Nanobody edits against anti-sigmaB factor antagonist

The target is the anti-sigmaB factor antagonist from Bacillaceae.

Target sequence: MFLYELAKNGQNVDVYFKGDLDIEATEAMEAMFQEIRCFHTVSFDLSAVPFVDSTGIGLLVHFIDALKEDGKQVMIFGIQPEVNEVFRIVQLEEILGVPMFCQSRGDQLE

Starting nanobody, numbered sequentially along the chain: QVQLQESGGGLVQAGGSLRLSCAASGNTSRILMFGWYRQAPGKERELVASIDIILNGNYADSVKGRFTISRDNAKNTVYLQMNSLKPEDTAVYYCAAVDFYTALRSGFSPGAFNYWGQGTQVTVSS

In silico complex, binder last:
Amino acid sequence: MFLYELAKNGQNVDVYFKGDLDIEATEAMEAMFQEIRCFHTVSFDLSAVPFVDSTGIGLLVHFIDALKEDGKQVMIFGIQPEVNEVFRIVQLEEILGVPMFCQSRGDQLE
Amino acid sequence: QVQLQESGGGLVQAGGSLRLSCAASGNTSRILMFGWYRQAPGKERELVASIDIILNGNYADSVKGRFTISRDNAKNTVYLQMNSLKPEDTAVYYCAAVDFYTALRSGFSPGAFNYWGQGTQVTVSS
């Protein structure tokens, strides 16, 4: 089962995903998108996401494109090695145009 | 918009090989999946093989072990290597593609391709 949790801090929100990023994530990501529309900076944490398939890539691209179109800053943290290999194959950082990191947000910033 | 252009068709003897190419141009960065379809005279168009953006391929049972689909993202080109060809492989072969947006709207349905090439004839003689 794919889930998300939010950590809100002023105009910033950290979104923590858990589970496989595949077609089952669709409804959770739709709900997440509506809940975070009032924030200016969105950080996605994928440290509890062990698997992504082509459907999951499609979901990421769709919702991150929409957030950027709303003028938000978007970053991705905590990318696991196997997921990073998939992201590298599809050249996801180039497709999305957002900063992407294997370290968690805490490690990256402090 | 995405434009697809096939090449590599022709006449070949049974047991022979052909390699089809499909060059994609236009807004190609958001293509989720490419596919090869074929249509023989008087028959319905059928999916032969597909390949997604993470390079997972799927094949019709009738071509497994003989055909290989591959994708070169740097060239925006998809290929179909056809080995051990049989007369029943004779058909017009069409390249197809679907973008992320269309795939999402279809619920990621198989066969939701929205871009198509003009087709290339493959004829396998006995």

All structures and effects on binding described here are computed estimates, and none has been tested by experiment.

The first variant makes the edit L104F in the binder's CDR3, where the leucine rests against the target's H62. With L104F in place, the binder is predicted to outperform its parent, the starting design. The phenylalanine keeps H62 and also reaches the target's L59 and F63, so the larger ring probably covers a hydrophobic patch that leucine leaves open. Elsewhere in the binder, F108 meets the target's G58, and framework residue N73 gains a hydrogen bond to the backbone of the target's I89. This variant becomes the parent.

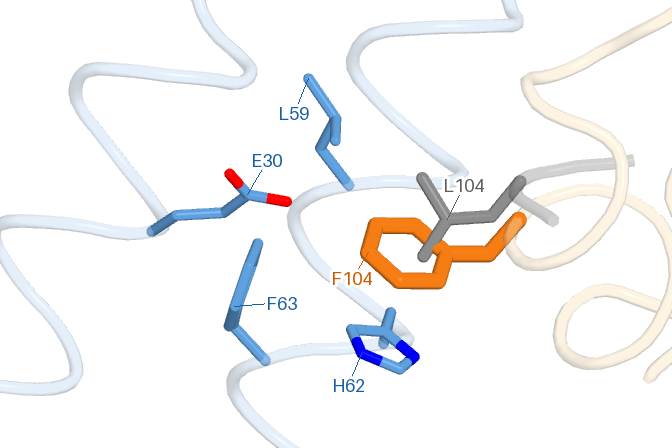
L104F near the target's E30, L59, H62 and F63, with the old side chain in gray, the new one in orange and target residues in blue. Only one of the repeated predictions is pictured each time, with dashes for its possible hydrogen bonds; a bond that most other predictions lack is treated as absent in the text.

R30I changes a CDR1 arginine that forms a salt bridge with the target's D65, hydrogen bonds to the backbone of I95, and lies against V61 and I95. The predicted effect on binding is detrimental. Isoleucine touches only G58 and V61 on the target, and the binder's D52 and N73 lose their hydrogen bonds to the target's S54 and I89, although N73 finds the backbone of V90 instead. A short hydrocarbon side chain cannot replace arginine's charge or hydrogen bond, which likely explains the loss. The parent keeps R30.

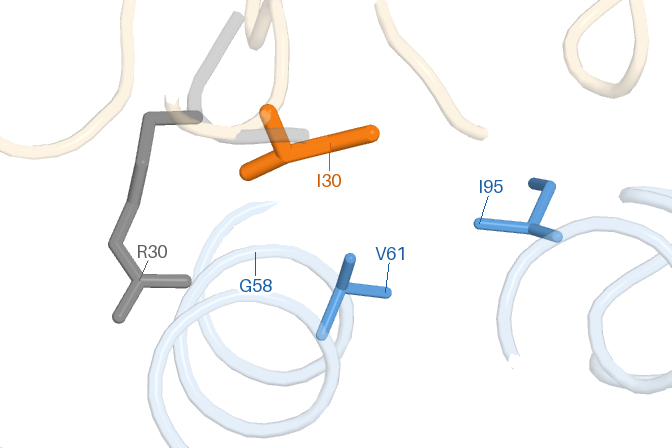
R30I with the target's G58, V61 and I95, the old binder superimposed on the new pose.

G111D replaces a CDR3 glycine that has no stable contact with the target. In the prediction, the edit appears inconsequential for binding. The aspartate makes no lasting contact either, which probably explains the tolerance, though the hydrogen bond from the binder's N73 to the target's I89 drops out. The parent is unchanged.

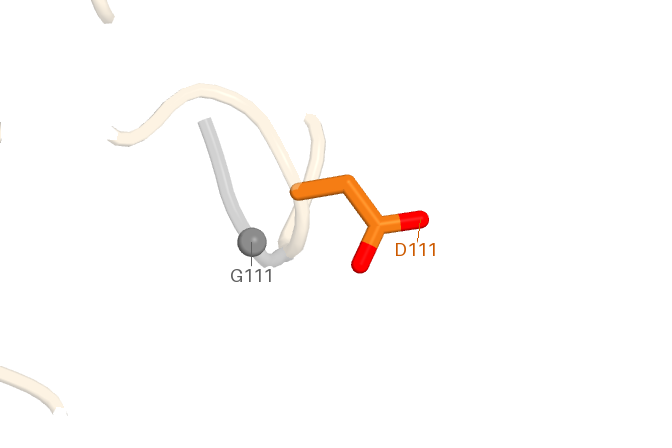
G111D, with no target residue near enough to be drawn.

L32H+I53P alters a CDR1 leucine that touches the target's S54 and a CDR2 isoleucine that touches its V90. The predicted result for this pair is a large gain. H32 now hydrogen bonds to the backbone of S54, while P53 sits against both S54 and V90. The binder's F100 also reaches the target's I95, and R30 lets go of the target's V61. Histidine offers a polar partner that leucine cannot, and proline may stiffen CDR2 in a shape that fits, but neither edit is tested alone. Both are carried into the new parent.

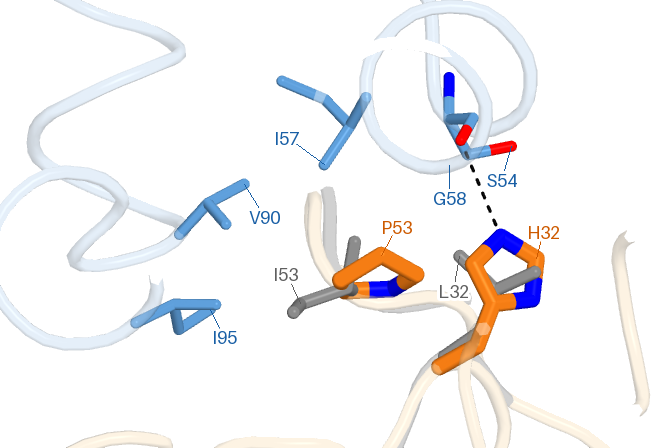
L32H+I53P with the target's S54, I57, G58, V90 and I95.

H32L+L55F+F108S acts on all three binder loops. In the parent, H32 bonds to the backbone of the target's S54, L55 leans on I89, and F108 covers T55, G58 and L59. With these edits in place, the binder is predicted to fall far short of the parent. No reliable pose emerges, so the new contacts are unknown. Removing a hydrogen bond and an aromatic ring while enlarging L55 could each do harm, and their shares cannot be separated. None is kept.

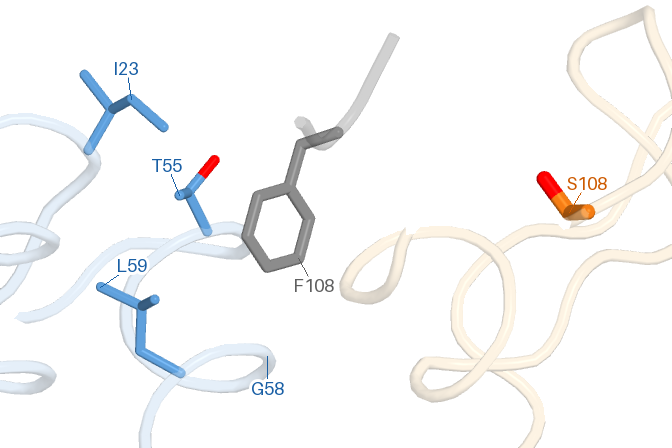
F108S with the target's I23, T55, G58 and L59, the variant superimposed on the earlier design's pose.

F100T+F108Y changes two CDR3 rings. F100 lies across the target's I57, G58, V61 and I95, and F108 across T55, G58 and L59. The modeled effect on binding is strongly detrimental. Y108 retains those contacts, touches I23 and hydrogen bonds to the backbone of L59. T100 meets G58, V61 and H62 but misses I57 and I95. The binder's H32 also loses its bond to the target's S54, and P53 loses the target's V90. The small threonine is the likelier culprit, since it leaves hydrophobic surface uncovered, but the pairing prevents a firm verdict. The parent stands.

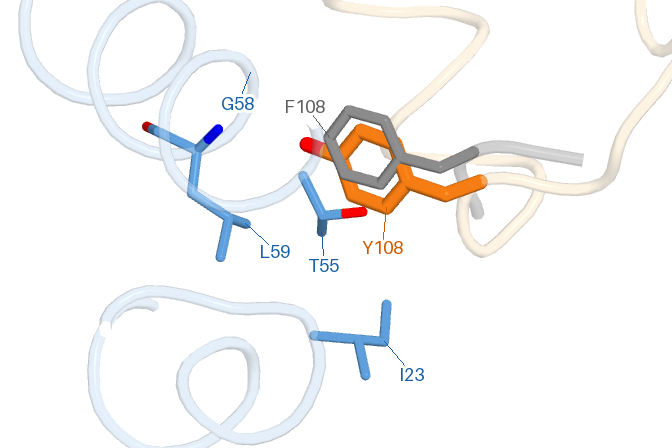
F108Y with the target's I23, T55, G58 and L59.

F104W enlarges the CDR3 ring that contacts the target's L59, H62 and F63. The edit appears detrimental to predicted binding. Tryptophan holds on to H62 alone, which suggests that its double ring is too bulky or wrongly shaped to settle against L59 and F63. The parent keeps F104.

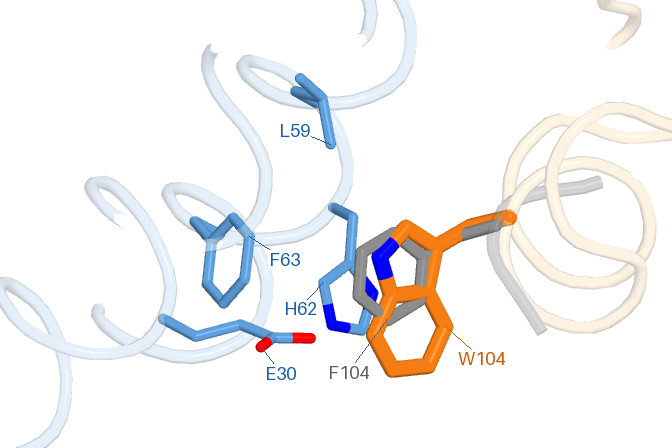
F104W with the target's E30, L59, H62 and F63.

I54W+F100H+F108L replaces three hydrophobic binder residues. I54 in CDR2 touches the target's D53, S54 and V90, F100 spans I57, G58, V61 and I95, and F108 covers T55, G58 and L59. The computed outcome is a large loss. The model cannot place this variant on the target with confidence. Tryptophan may crowd its site, histidine is more polar than phenylalanine, and leucine offers less surface, but no single cause can be picked out. The edits are dropped.

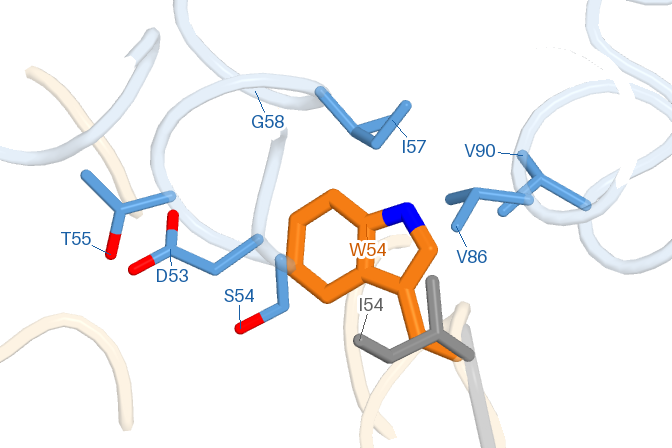
I54W with the target's D53, S54, T55, I57, G58, V86 and V90, the variant superimposed on the earlier design's pose.

G107N adds a side chain to a CDR3 glycine that only grazes the target's I23. With G107N in place, the binder is predicted to underperform the parent. The asparagine still only grazes I23, while the binder's I54 loses the target's S54 and F100 loses the target's I95. The local contacts do not explain this, though glycine may allow a loop shape that asparagine disturbs. G107 stays.

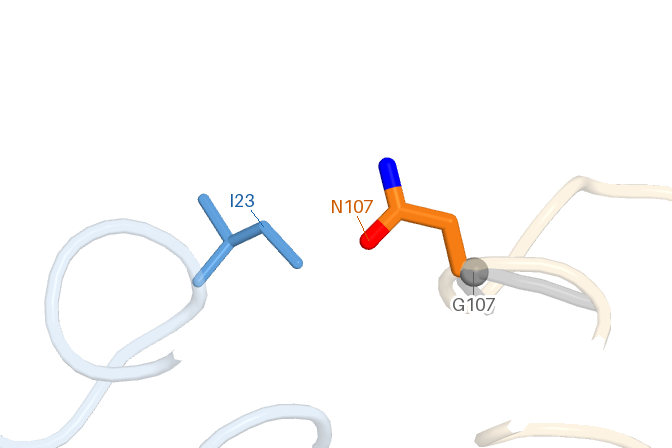
G107N beside the target's I23.

S29V+R105E+G111D edits the fringe of the interface. S29 in CDR1 brushes the target's I95, and R105 and G111 in CDR3 have no persistent contacts. The predicted effect on binding is favorable. V29 and D111 make no stable contact, E105 brushes the target's H62, and the binder's N73 adds a contact with the target's V90. These small changes do not clearly account for the gain, and a shift in loop shape or overall charge is only a possibility. G111D was neutral alone in an earlier parent, which hints at the other edits without settling the matter. All three enter the new parent.

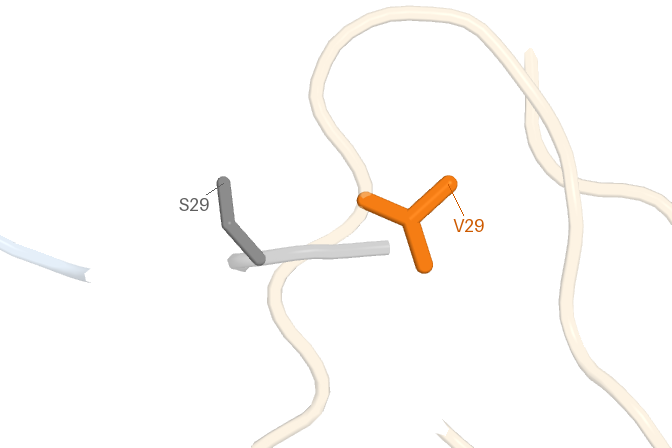
S29V with the old binder superimposed on the new pose and no target residue near enough to be drawn.

D52Y+F100Y changes the CDR2 aspartate that touches and hydrogen bonds to the target's S54, along with the ring that spans I57, G58, V61 and I95. The pair appears strongly detrimental to modeled binding. Y100 preserves the contacts of F100, whereas Y52 touches S54 without the hydrogen bond. The neighboring binder residues pull away too, P53 from the target's S54 and I54 from the target's D53 and V86. This points to a bulky residue at 52 displacing CDR2, although a cost from the hydroxyl of Y100 cannot be excluded. Neither edit is kept.

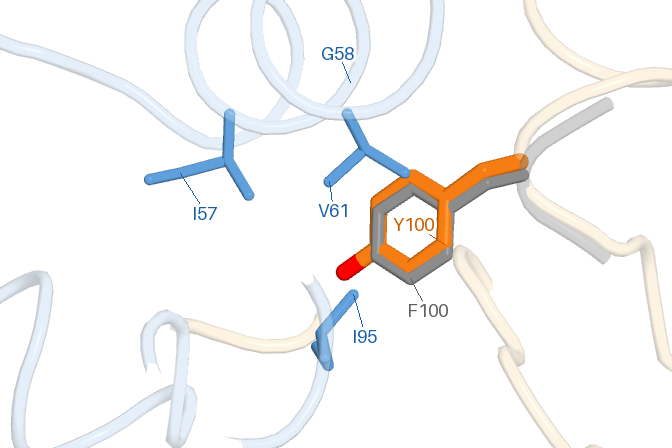
F100Y with the target's I57, G58, V61 and I95.

F104Y adds a hydroxyl to the binder ring that sits against the target's L59, H62 and F63. The binding prediction is essentially no change. Tyrosine keeps those contacts and hydrogen bonds to the target's E30, and the binder's Y101 comes to touch the target's H62. The single ring seems to be what counts, and the new bond may only repay the cost of taking the polar groups out of water. The parent retains F104.

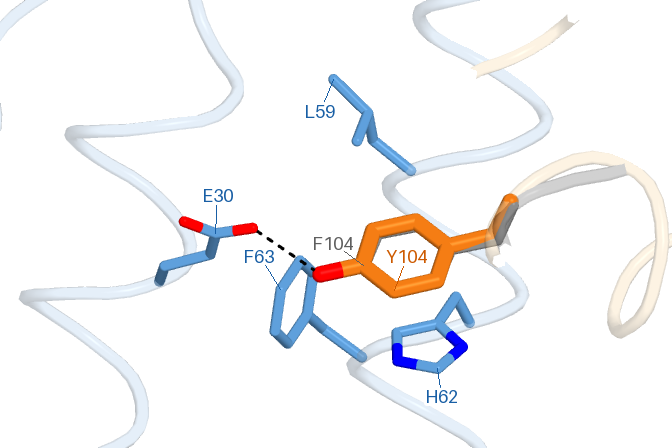
F104Y with the target's E30, L59, H62 and F63.

R30Y+L55Q+E105Y replaces the binder's R30, which pairs with the target's D65 and holds I95, its L55, which touches the target's I89, and its E105, which skims the target's H62. With these edits in place, the binder is expected to perform far worse than the parent. There is no trustworthy pose to inspect. Losing the positive charge at 30 fits the earlier R30I result, and polar glutamine may suit I89 poorly, but both are inferences. The parent is unchanged.

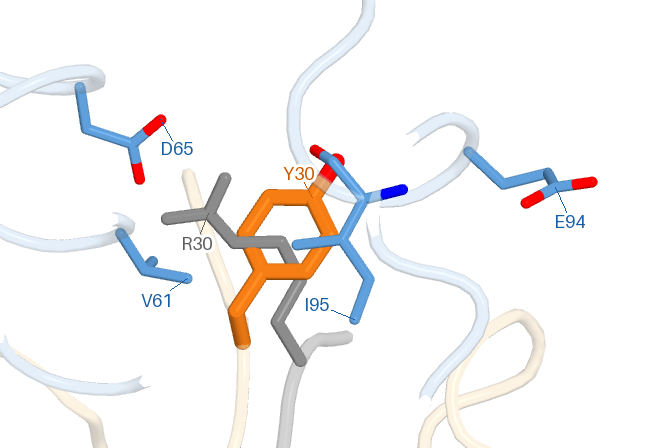
R30Y with the target's V61, D65, E94 and I95.

D52N+F100I removes the charge from the binder residue bonded to the target's S54 and the ring from the one covering I57, G58, V61 and I95. The computed effect on binding is strongly detrimental. N52 keeps the hydrogen bond to S54. I100, like T100 before it, touches G58, V61 and H62 but misses I57 and I95. The binder's H32 loses its bond to the target's S54, and I54 and N73 lose the target's V86 and V90, respectively. A new hydrogen bond from the binder's Y101 to the target's D65 does not compensate. The repeated pattern suggests that position 100 needs the reach of a ring, although the lost charge at 52 may also matter. Both edits are discarded.

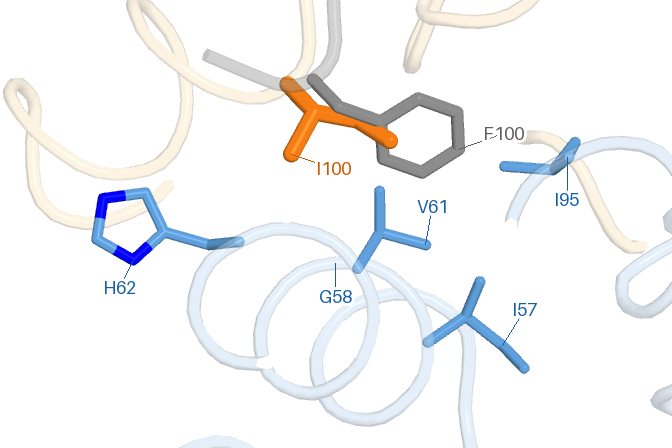
F100I with the target's I57, G58, V61, H62 and I95.

D52W puts tryptophan in place of the binder aspartate that hydrogen bonds to the target's S54. The edit appears strongly detrimental to predicted binding. It yields no dependable pose, and because it is the only edit, it shows that position 52 is sensitive on its own. As with tyrosine, a large ring probably has too little room beside S54 and cannot reproduce the hydrogen bond. D52 stays.

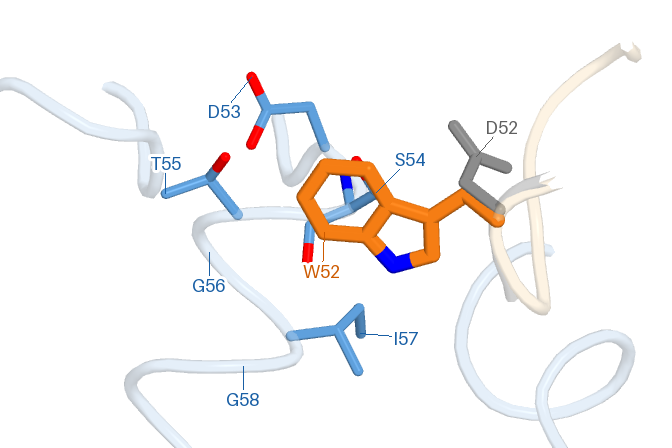
D52W with the target's D53, S54, T55, G56, I57 and G58, the variant superimposed on the earlier design's pose.

P53F replaces the CDR2 proline that nestles against the target's S54 and V90. The predicted outcome is a large loss. Phenylalanine reaches the target's I57, V90 and I95 but leaves S54. The binder's H32 and N73 lose their hydrogen bonds to the target backbone at S54 and I89, and L55 comes off I89. The ring likely makes its hydrophobic contacts by pushing its neighbors out of position. The parent keeps P53.

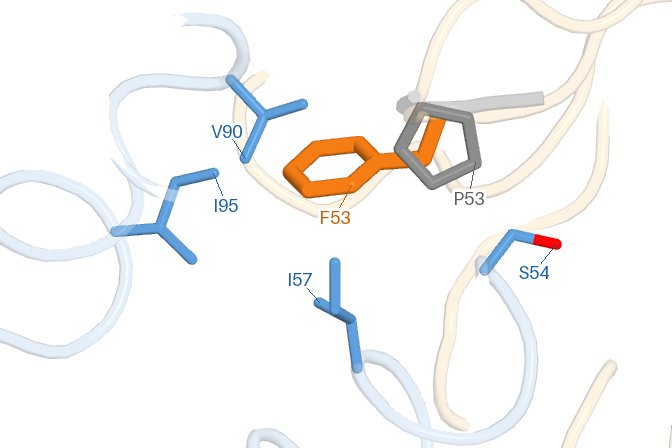
P53F with the target's S54, I57, V90 and I95.

R30K+E105K swaps the binder arginine that engages the target's D65 and I95, and reverses the charge of the glutamate that skims the target's H62. With both edits in place, the binder is predicted to roughly match the parent. K30 reproduces the salt bridge, the backbone hydrogen bond and the contact with I95, while K105 makes no steady contact. Either long, positive side chain seems to serve at 30, and a negative charge at 105 does not look essential. The parent is retained.

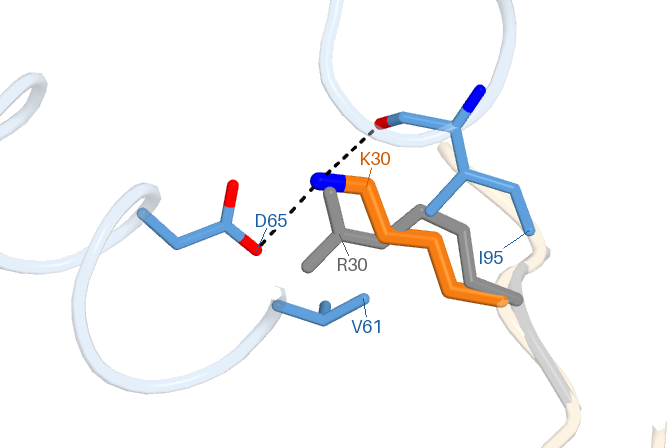
R30K with the target's V61, D65 and I95.

The best design overall is that parent, which carries S29V+L32H+I53P+L104F+R105E+G111D. It is predicted to bind far better than the starting nanobody, and its modeled interface is a confident one.

Final sequence: QVQLQESGGGLVQAGGSLRLSCAASGNTVRIHMFGWYRQAPGKERELVASIDPILNGNYADSVKGRFTISRDNAKNTVYLQMNSLKPEDTAVYYCAAVDFYTAFESGFSPDAFNYWGQGTQVTVSS

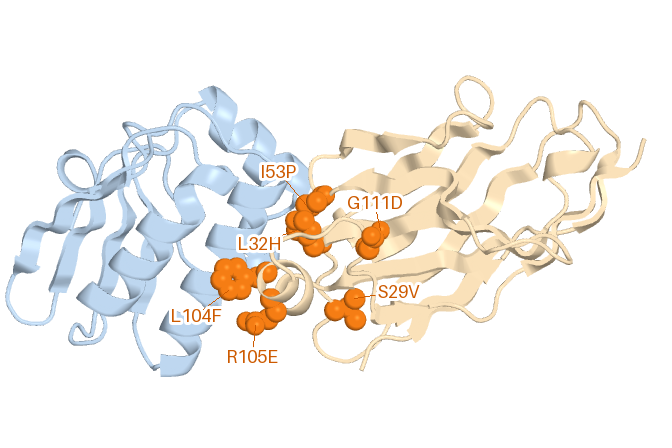
The whole final complex, with the target in pale blue, the binder in pale orange and the side chains that differ from the start as orange spheres.

The predictions favor a binder that lays aromatic rings from CDR3 on the target's largely hydrophobic helical surface. F100 covers the target's I57, G58, V61 and I95, and F108 covers its I23, T55, G58 and L59. Every variant that replaces either ring fares far worse, though always with other edits present. At binder position 104, phenylalanine or tyrosine suits the target's L59, H62 and F63 better than leucine or tryptophan does.

Around the target's S54, the predictions favor a close fit, with hydrogen bonds from the binder's H32 and D52 and a compact proline at 53. The binder's I54 and L55 supply aliphatic contacts to the target's V86, V90 and I89, and N73 bonds to the backbone of I89. Binder position 30 does best with arginine or lysine, which can pair with the target's D65 and bond to the backbone of I95, while 105 and 111 appear tolerant. The changes to avoid, on these predictions, are large rings at 52 or 53, tryptophan at 104, loss of the positive charge at 30, asparagine in place of G107, and probably small branched side chains at 100.